# Fitting an antibody to an Asp23/Gls24 family protein

The surface this antibody Fv covers consists of two helical stretches and their neighbouring loops, with hydrophobic side chains lying beside a cluster of charges. It belongs to a bacterial Asp23/Gls24 family envelope stress response protein.

Target sequence: MKGEVNVDISPNVIVSIASKAAMEVKGVYGLETPSNVSFLRRPQPHGVKVGISDNKIRLEIYIIAEEGFYLPEVGLNLQEHIKEEVERTTGMNVERVDVYIQGIHFSKSEEVEE

Starting design: VH: QVQLQESGPELVKPGASVKISCKASGYTFTRYLMSWVKQSNGKSLEWIGIILLEYDFINYNQKFKGKATLTVDQASSTAYMQLNSLTSEDSAVYYCVRGPNIRDPLDYWGQGTTLTVSS VL: DIVLTQSPSSIYASLGERVTLTCKASQDVNNFLNWFQQKPGKSPKTLIYRANNLMDGVPSRFSGGGSGQDYSLTISSLEFEDIGIYYCLQGSSSPATFGGGTRLEIK

Every structure here is predicted, and every binding outcome is computed from those structures rather than measured. HC and LC mark the binder's heavy and light chains, unprefixed residues are the target's, and numbering is sequential along each chain.

Initially, HC R31 forms a salt bridge with E85, and HC E54 with K20 and R88. HC Y55 and HC F57 cover the helix from V13 to K20, while CDR-H3 meets I9 and T89 through G91. Each design modifies the working design, the best so far.

## 1. HC F57I/LC F32L

Can aliphatic side chains stand in for two phenylalanines?

Prediction: Binding is essentially unchanged, so the starting design stays. The pose shifts, HC 57 trades V13 for S16, and LC 32 loses a faint contact with G91. New CDR-H3 packing against T90 and G91 may compensate.

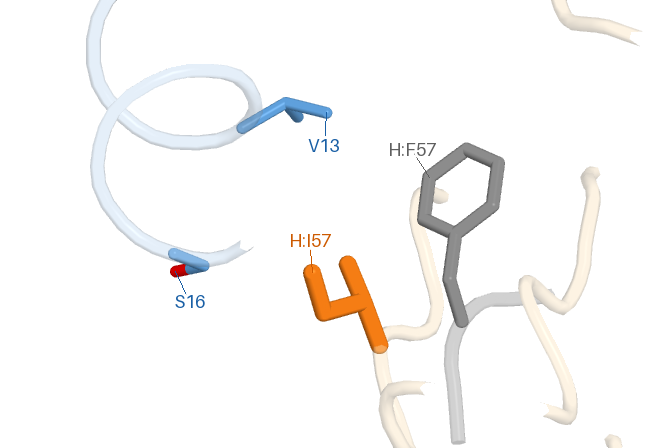
HC F57I with V13 and S16, showing the old side chain in gray, the new in orange and target residues in blue. Only one of the repeated predictions is pictured each time, with dashes for its possible hydrogen bonds; the text follows the consensus of the predictions, so the two can differ.

## 2. HC L52H/D56P

What do histidine and proline do in CDR-H2?

Prediction: The effect on binding is neutral, and neither is kept. The original residues had no consistent target contact, which may explain the tolerance, although the new pose is uncertain.

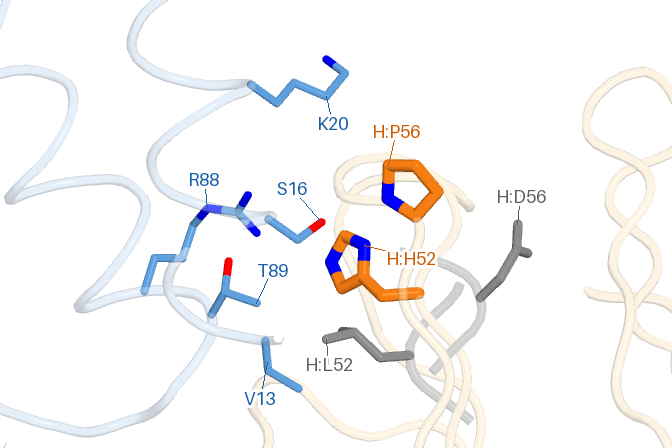
HC L52H/D56P with V13, S16, K20, R88 and T89.

## 3. HC Y55P/LC S94Q

What if proline goes at HC 55, with glutamine in CDR-L3?

Prediction: The pair is expected to diminish binding and is dropped. HC Y55 lay against S16, I17 and K20, whereas LC S94 only grazed V7. Lost helix packing is a plausible cause, but no reliable pose confirms it.

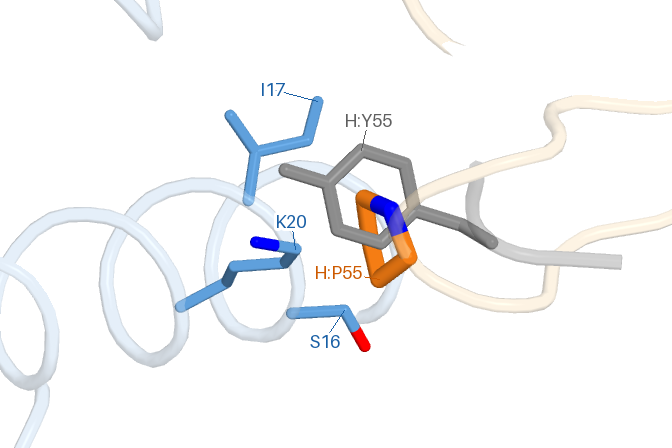
HC Y55P with S16, I17 and K20.

## 4. HC N101L/I102N

Can polar and hydrophobic neighbours in CDR-H3 exchange character?

Prediction: This design is predicted to destabilize the complex and is set aside. HC N101 rested on T89, T90 and G91, while HC I102 met I9 and shared a backbone hydrogen bond with T89. The new arrangement is unresolved, though asparagine probably suits I9 poorly.

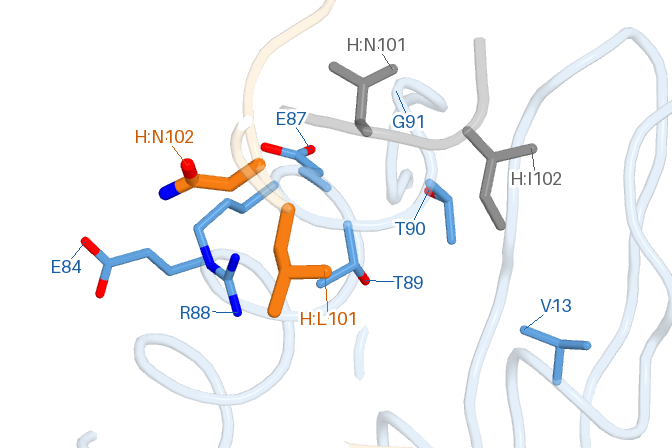
HC N101L/I102N laid onto the earlier pose, with V13, E84 and E87 through G91.

## 5. HC L33Y/LC S94I

What follows from tyrosine in CDR-H1 and isoleucine in CDR-L3?

Prediction: The computed effect is positive, and this becomes the working design. HC L33 had no steady contact; tyrosine reaches T89, packing against it and hydrogen bonding to its backbone. LC I94 merely brushes D8, so tyrosine seems the likelier contributor. Nearby, HC Y55 gains a hydrogen bond to E85, and HC E54 swaps its K20 salt bridge for a backbone hydrogen bond.

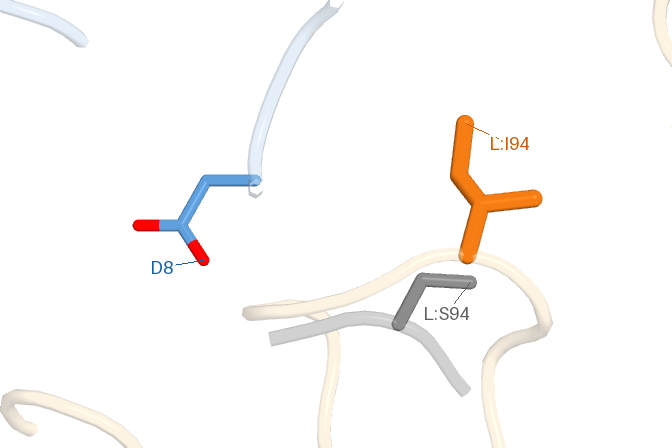
LC S94I with D8.

## 6. HC R31H/LC F32H

How does histidine fare in both CDR1 loops?

Prediction: Modelled binding diminishes, so both replacements are discarded. HC H31 keeps the backbone hydrogen bond to R88 but loses the E85 salt bridge, as suits a shorter, mostly neutral side chain. Contacts at LC 32 are unchanged, pointing toward the lost arginine.

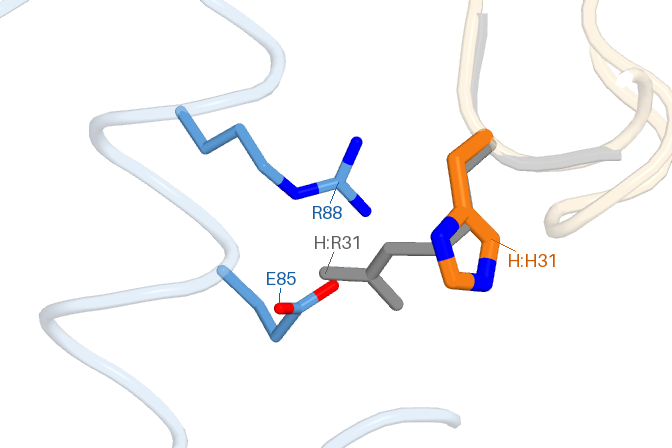
HC R31H with E85 and R88.

## 7. HC Y55G/LC R50N

What happens when two large side chains shrink?

Prediction: The complex is predicted to be strongly destabilized, and the working design stands. Glycine cannot reproduce tyrosine's packing against I17, K20 and T89 or its bond to E85. LC R50 scarcely reached G91, so HC 55 is the likelier cause, though the pose is unsettled.

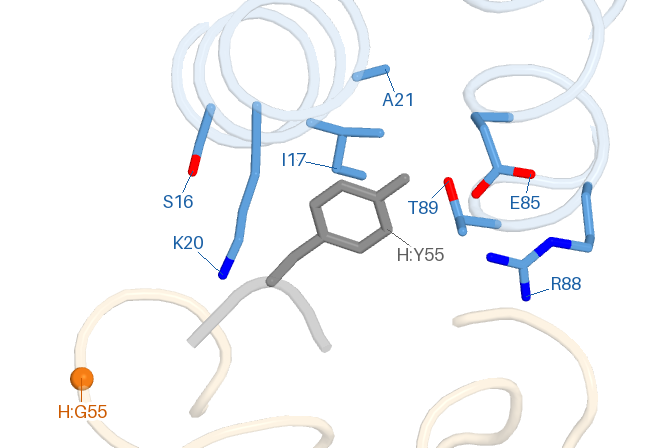
HC Y55G laid onto the earlier pose, with S16, I17, K20, A21, E85, R88 and T89.

## 8. HC R31Q/LC S93G

Can glutamine serve at HC 31, alongside glycine in CDR-L3?

Prediction: The computed effect is strongly negative, and neither carries forward. No dependable pose emerges, but neutral glutamine cannot form the E85 salt bridge. LC S93 only skimmed N6 and D8, although glycine might also loosen its loop.

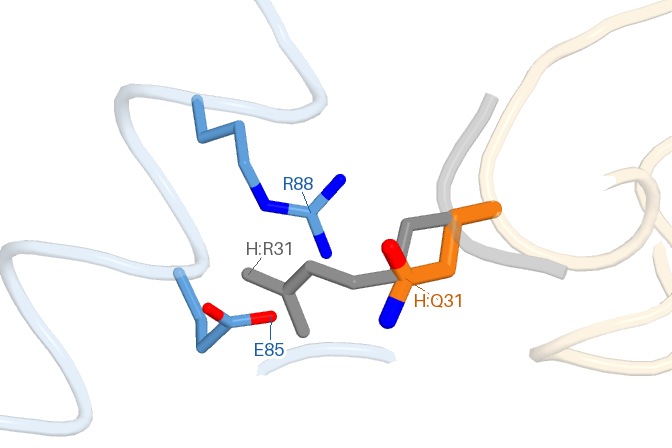
HC R31Q with E85 and R88.

## 9. HC R31Q/R103I

And if that glutamine comes with isoleucine in CDR-H3?

Prediction: The pair is predicted to diminish binding and is left behind. Two salt bridges are removed, HC R31 with E85 and HC R103 with D8. The new contacts are uncertain, and neither replacement's share can be isolated.

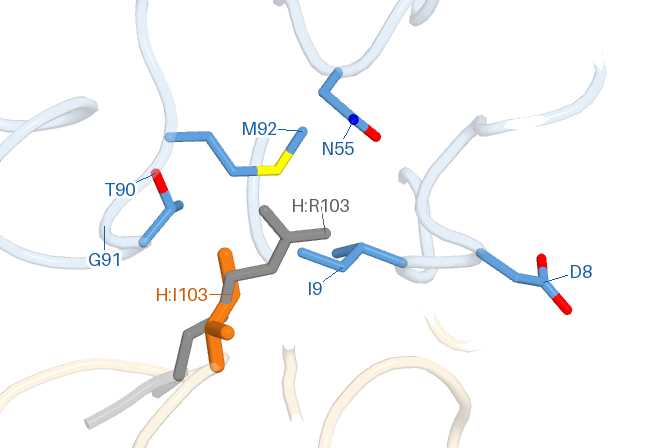
HC R103I with D8, I9, N55, T90, G91 and M92.

## 10. HC F57M/N101Y

What about methionine facing the helix and tyrosine in CDR-H3?

Prediction: Expected binding diminishes sharply, so the working design is retained. HC F57 covered V13, and HC N101 sat against T89 through G91. A bulky ring may crowd that turn, an inference made without a trustworthy pose.

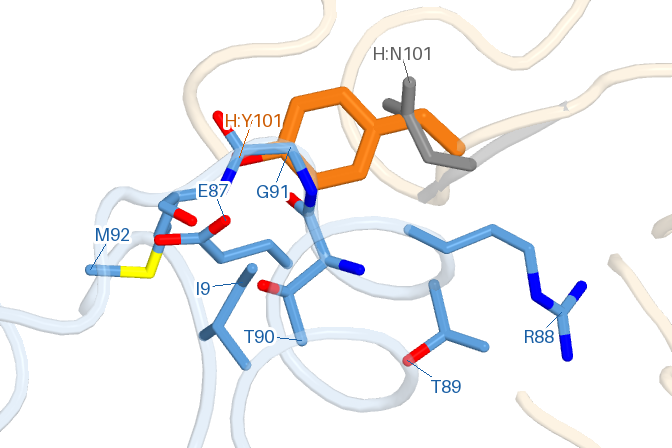
HC N101Y laid onto the earlier pose, with I9 and E87 through M92.

## 11. HC I102L/R103L

How do adjacent leucines behave in CDR-H3?

Prediction: They are predicted to boost binding, and both are kept. HC L102 preserves the I9 and T89 contacts. HC L103 gives up arginine's bonds to D8 and N55, lies against V7, I9, G91 and M92, and pairs its backbone with that of T90. LC F32 also gains V7 packing, and LC S92 a backbone hydrogen bond with D8. This largely nonpolar patch apparently needs no salt bridge.

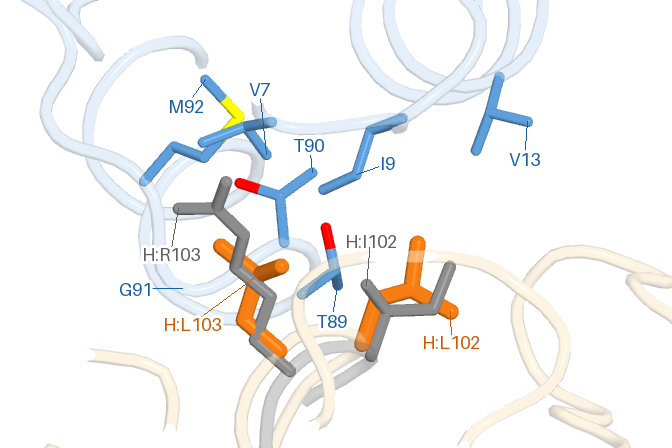
HC I102L/R103L with V7, I9, V13 and T89 through M92.

## 12. HC Y55I/LC N30Y

What if CDR-H2 loses a tyrosine while CDR-L1 gains one?

Prediction: Together they stabilize the modelled complex and enter the working design. HC I55 forgoes the E85 hydrogen bond and shifts its packing to V13, S16 and I17, while HC E54 regains its K20 salt bridge. LC Y30 packs against V5 and V7, which asparagine hardly reached. Better hydrophobic coverage at either site may outweigh HC L103's lost contacts with I9 and G91.

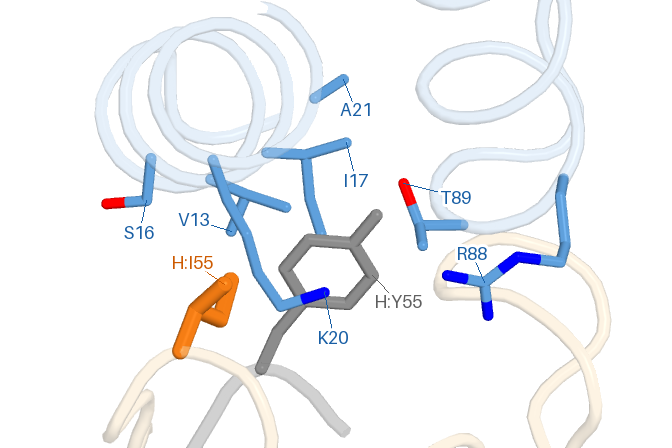
HC Y55I with V13, S16, I17, K20, A21, R88 and T89.

## 13. HC F57Y/LC I94V

Do two conservative replacements matter?

Prediction: The computed effect is positive, and both carry forward. HC 57 still rests on V13, and LC 94 still grazes D8. The contacts do not explain the gain.

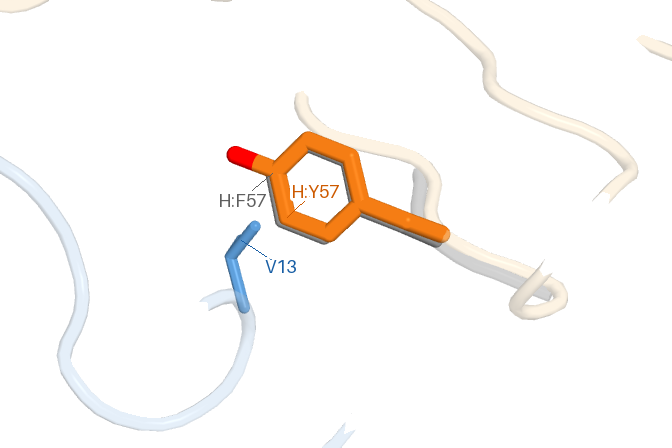
HC F57Y with V13.

## 14. HC Y57K/L102Y

How does the patch around V13 receive lysine and tyrosine?

Prediction: The pair is expected to destabilize the complex greatly and is rejected. Both original residues touched V13, and HC L102 also met I9. The pose is unreliable, but charge beside valine or excess bulk at HC 102 could be responsible.

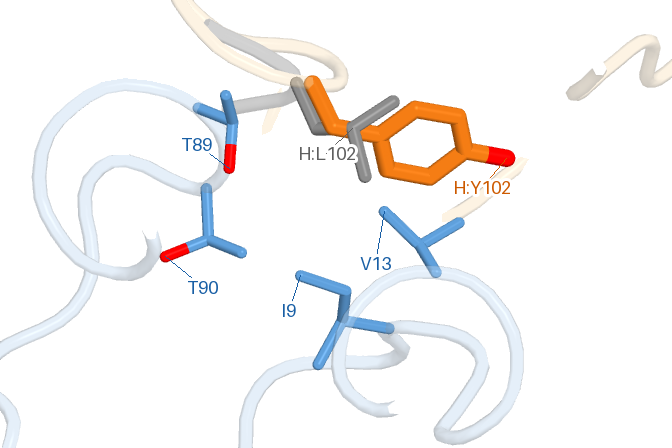
HC L102Y laid onto the earlier pose, with I9, V13, T89 and T90.

## 15. HC R31T/LC R50K

Can threonine and lysine take over from two arginines?

Prediction: Computed binding diminishes greatly, so the arginines stay. HC T31 retains the backbone bond to R88 but lacks the E85 salt bridge. LC K50 loses the hydrogen bond that arginine now makes to the G91 backbone. Either loss may matter.

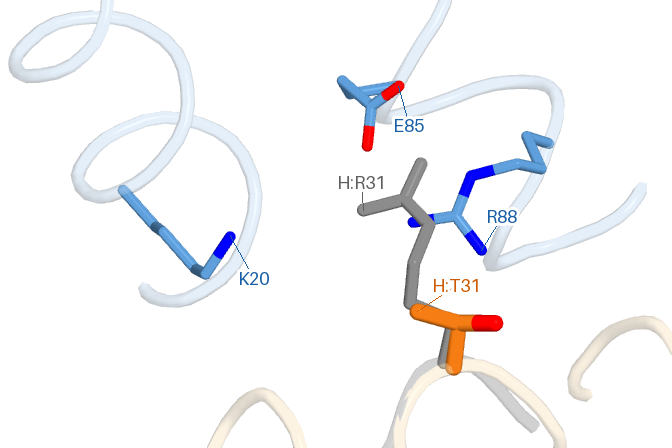
HC R31T with K20, E85 and R88.

## 16. HC L103S/LC F32Q

What do polar side chains bring near V7?

Prediction: The modelled effect is negative, and neither is adopted. HC S103 adds a hydrogen bond to the T90 backbone but no longer covers V7 or M92. LC Q32 loses V7 packing, and LC Y30 loses V5 and V7. The added bond apparently cannot repay the lost hydrophobic contact.

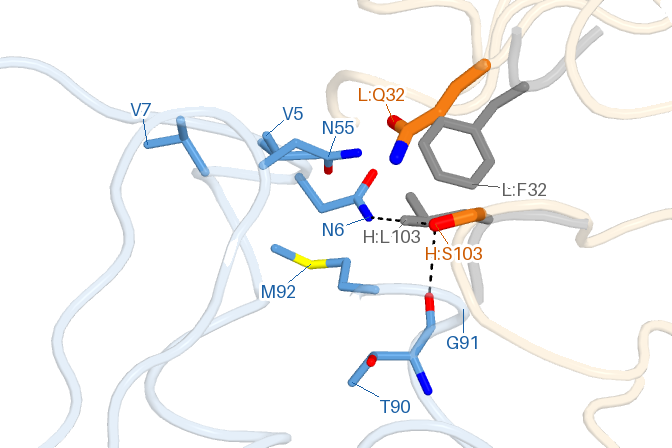
HC L103S/LC F32Q with V5, N6, V7, N55, T90, G91 and M92.

## What the target wants

The best design comes from design 13 and carries HC L33Y/Y55I/F57Y/I102L/R103L and LC N30Y/S94V. It is predicted to bind far better than the start, with moderate confidence in its interface.

Final design: VH: QVQLQESGPELVKPGASVKISCKASGYTFTRYYMSWVKQSNGKSLEWIGIILLEIDYINYNQKFKGKATLTVDQASSTAYMQLNSLTSEDSAVYYCVRGPNLLDPLDYWGQGTTLTVSS VL: DIVLTQSPSSIYASLGERVTLTCKASQDVYNFLNWFQQKPGKSPKTLIYRANNLMDGVPSRFSGGGSGQDYSLTISSLEFEDIGIYYCLQGSSVPATFGGGTRLEIK

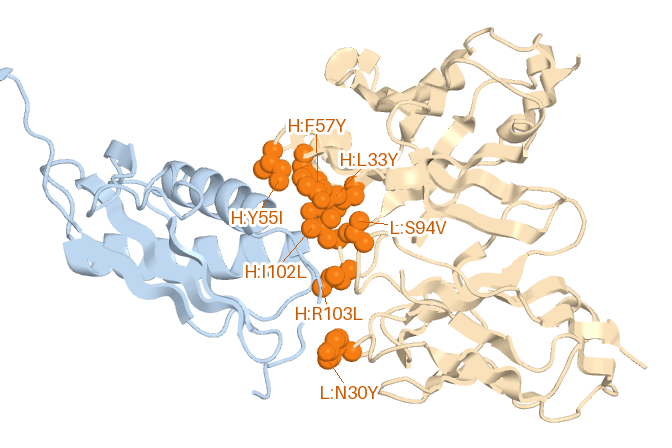
The final complex, with the target pale blue, the binder pale orange and side chains that differ from the start as orange spheres.

Because replacements came in pairs, individual preferences are inferences. The predictions favor hydrophobic coverage: LC Y30, LC F32 and HC L103 around V7, HC L102 against I9, and HC I55 and HC Y57 over V13.

They also favor polar anchors: HC R31 paired with E85, HC Y33 reaching the T89 backbone, LC R50 reaching that of G91, and compact HC N101 at the turn. HC E54, never varied, bridges K20 and R88, while the backbones of HC 102, HC 103 and LC 92 bond to T89, T90 and D8, respectively.

The predictions disfavor designs that remove HC R31, put glycine or proline at HC 55, enlarge HC 101, replace the aliphatic side chain at HC 102 with asparagine or tyrosine, or trade the packing around V7 and V13 for small polar or charged groups.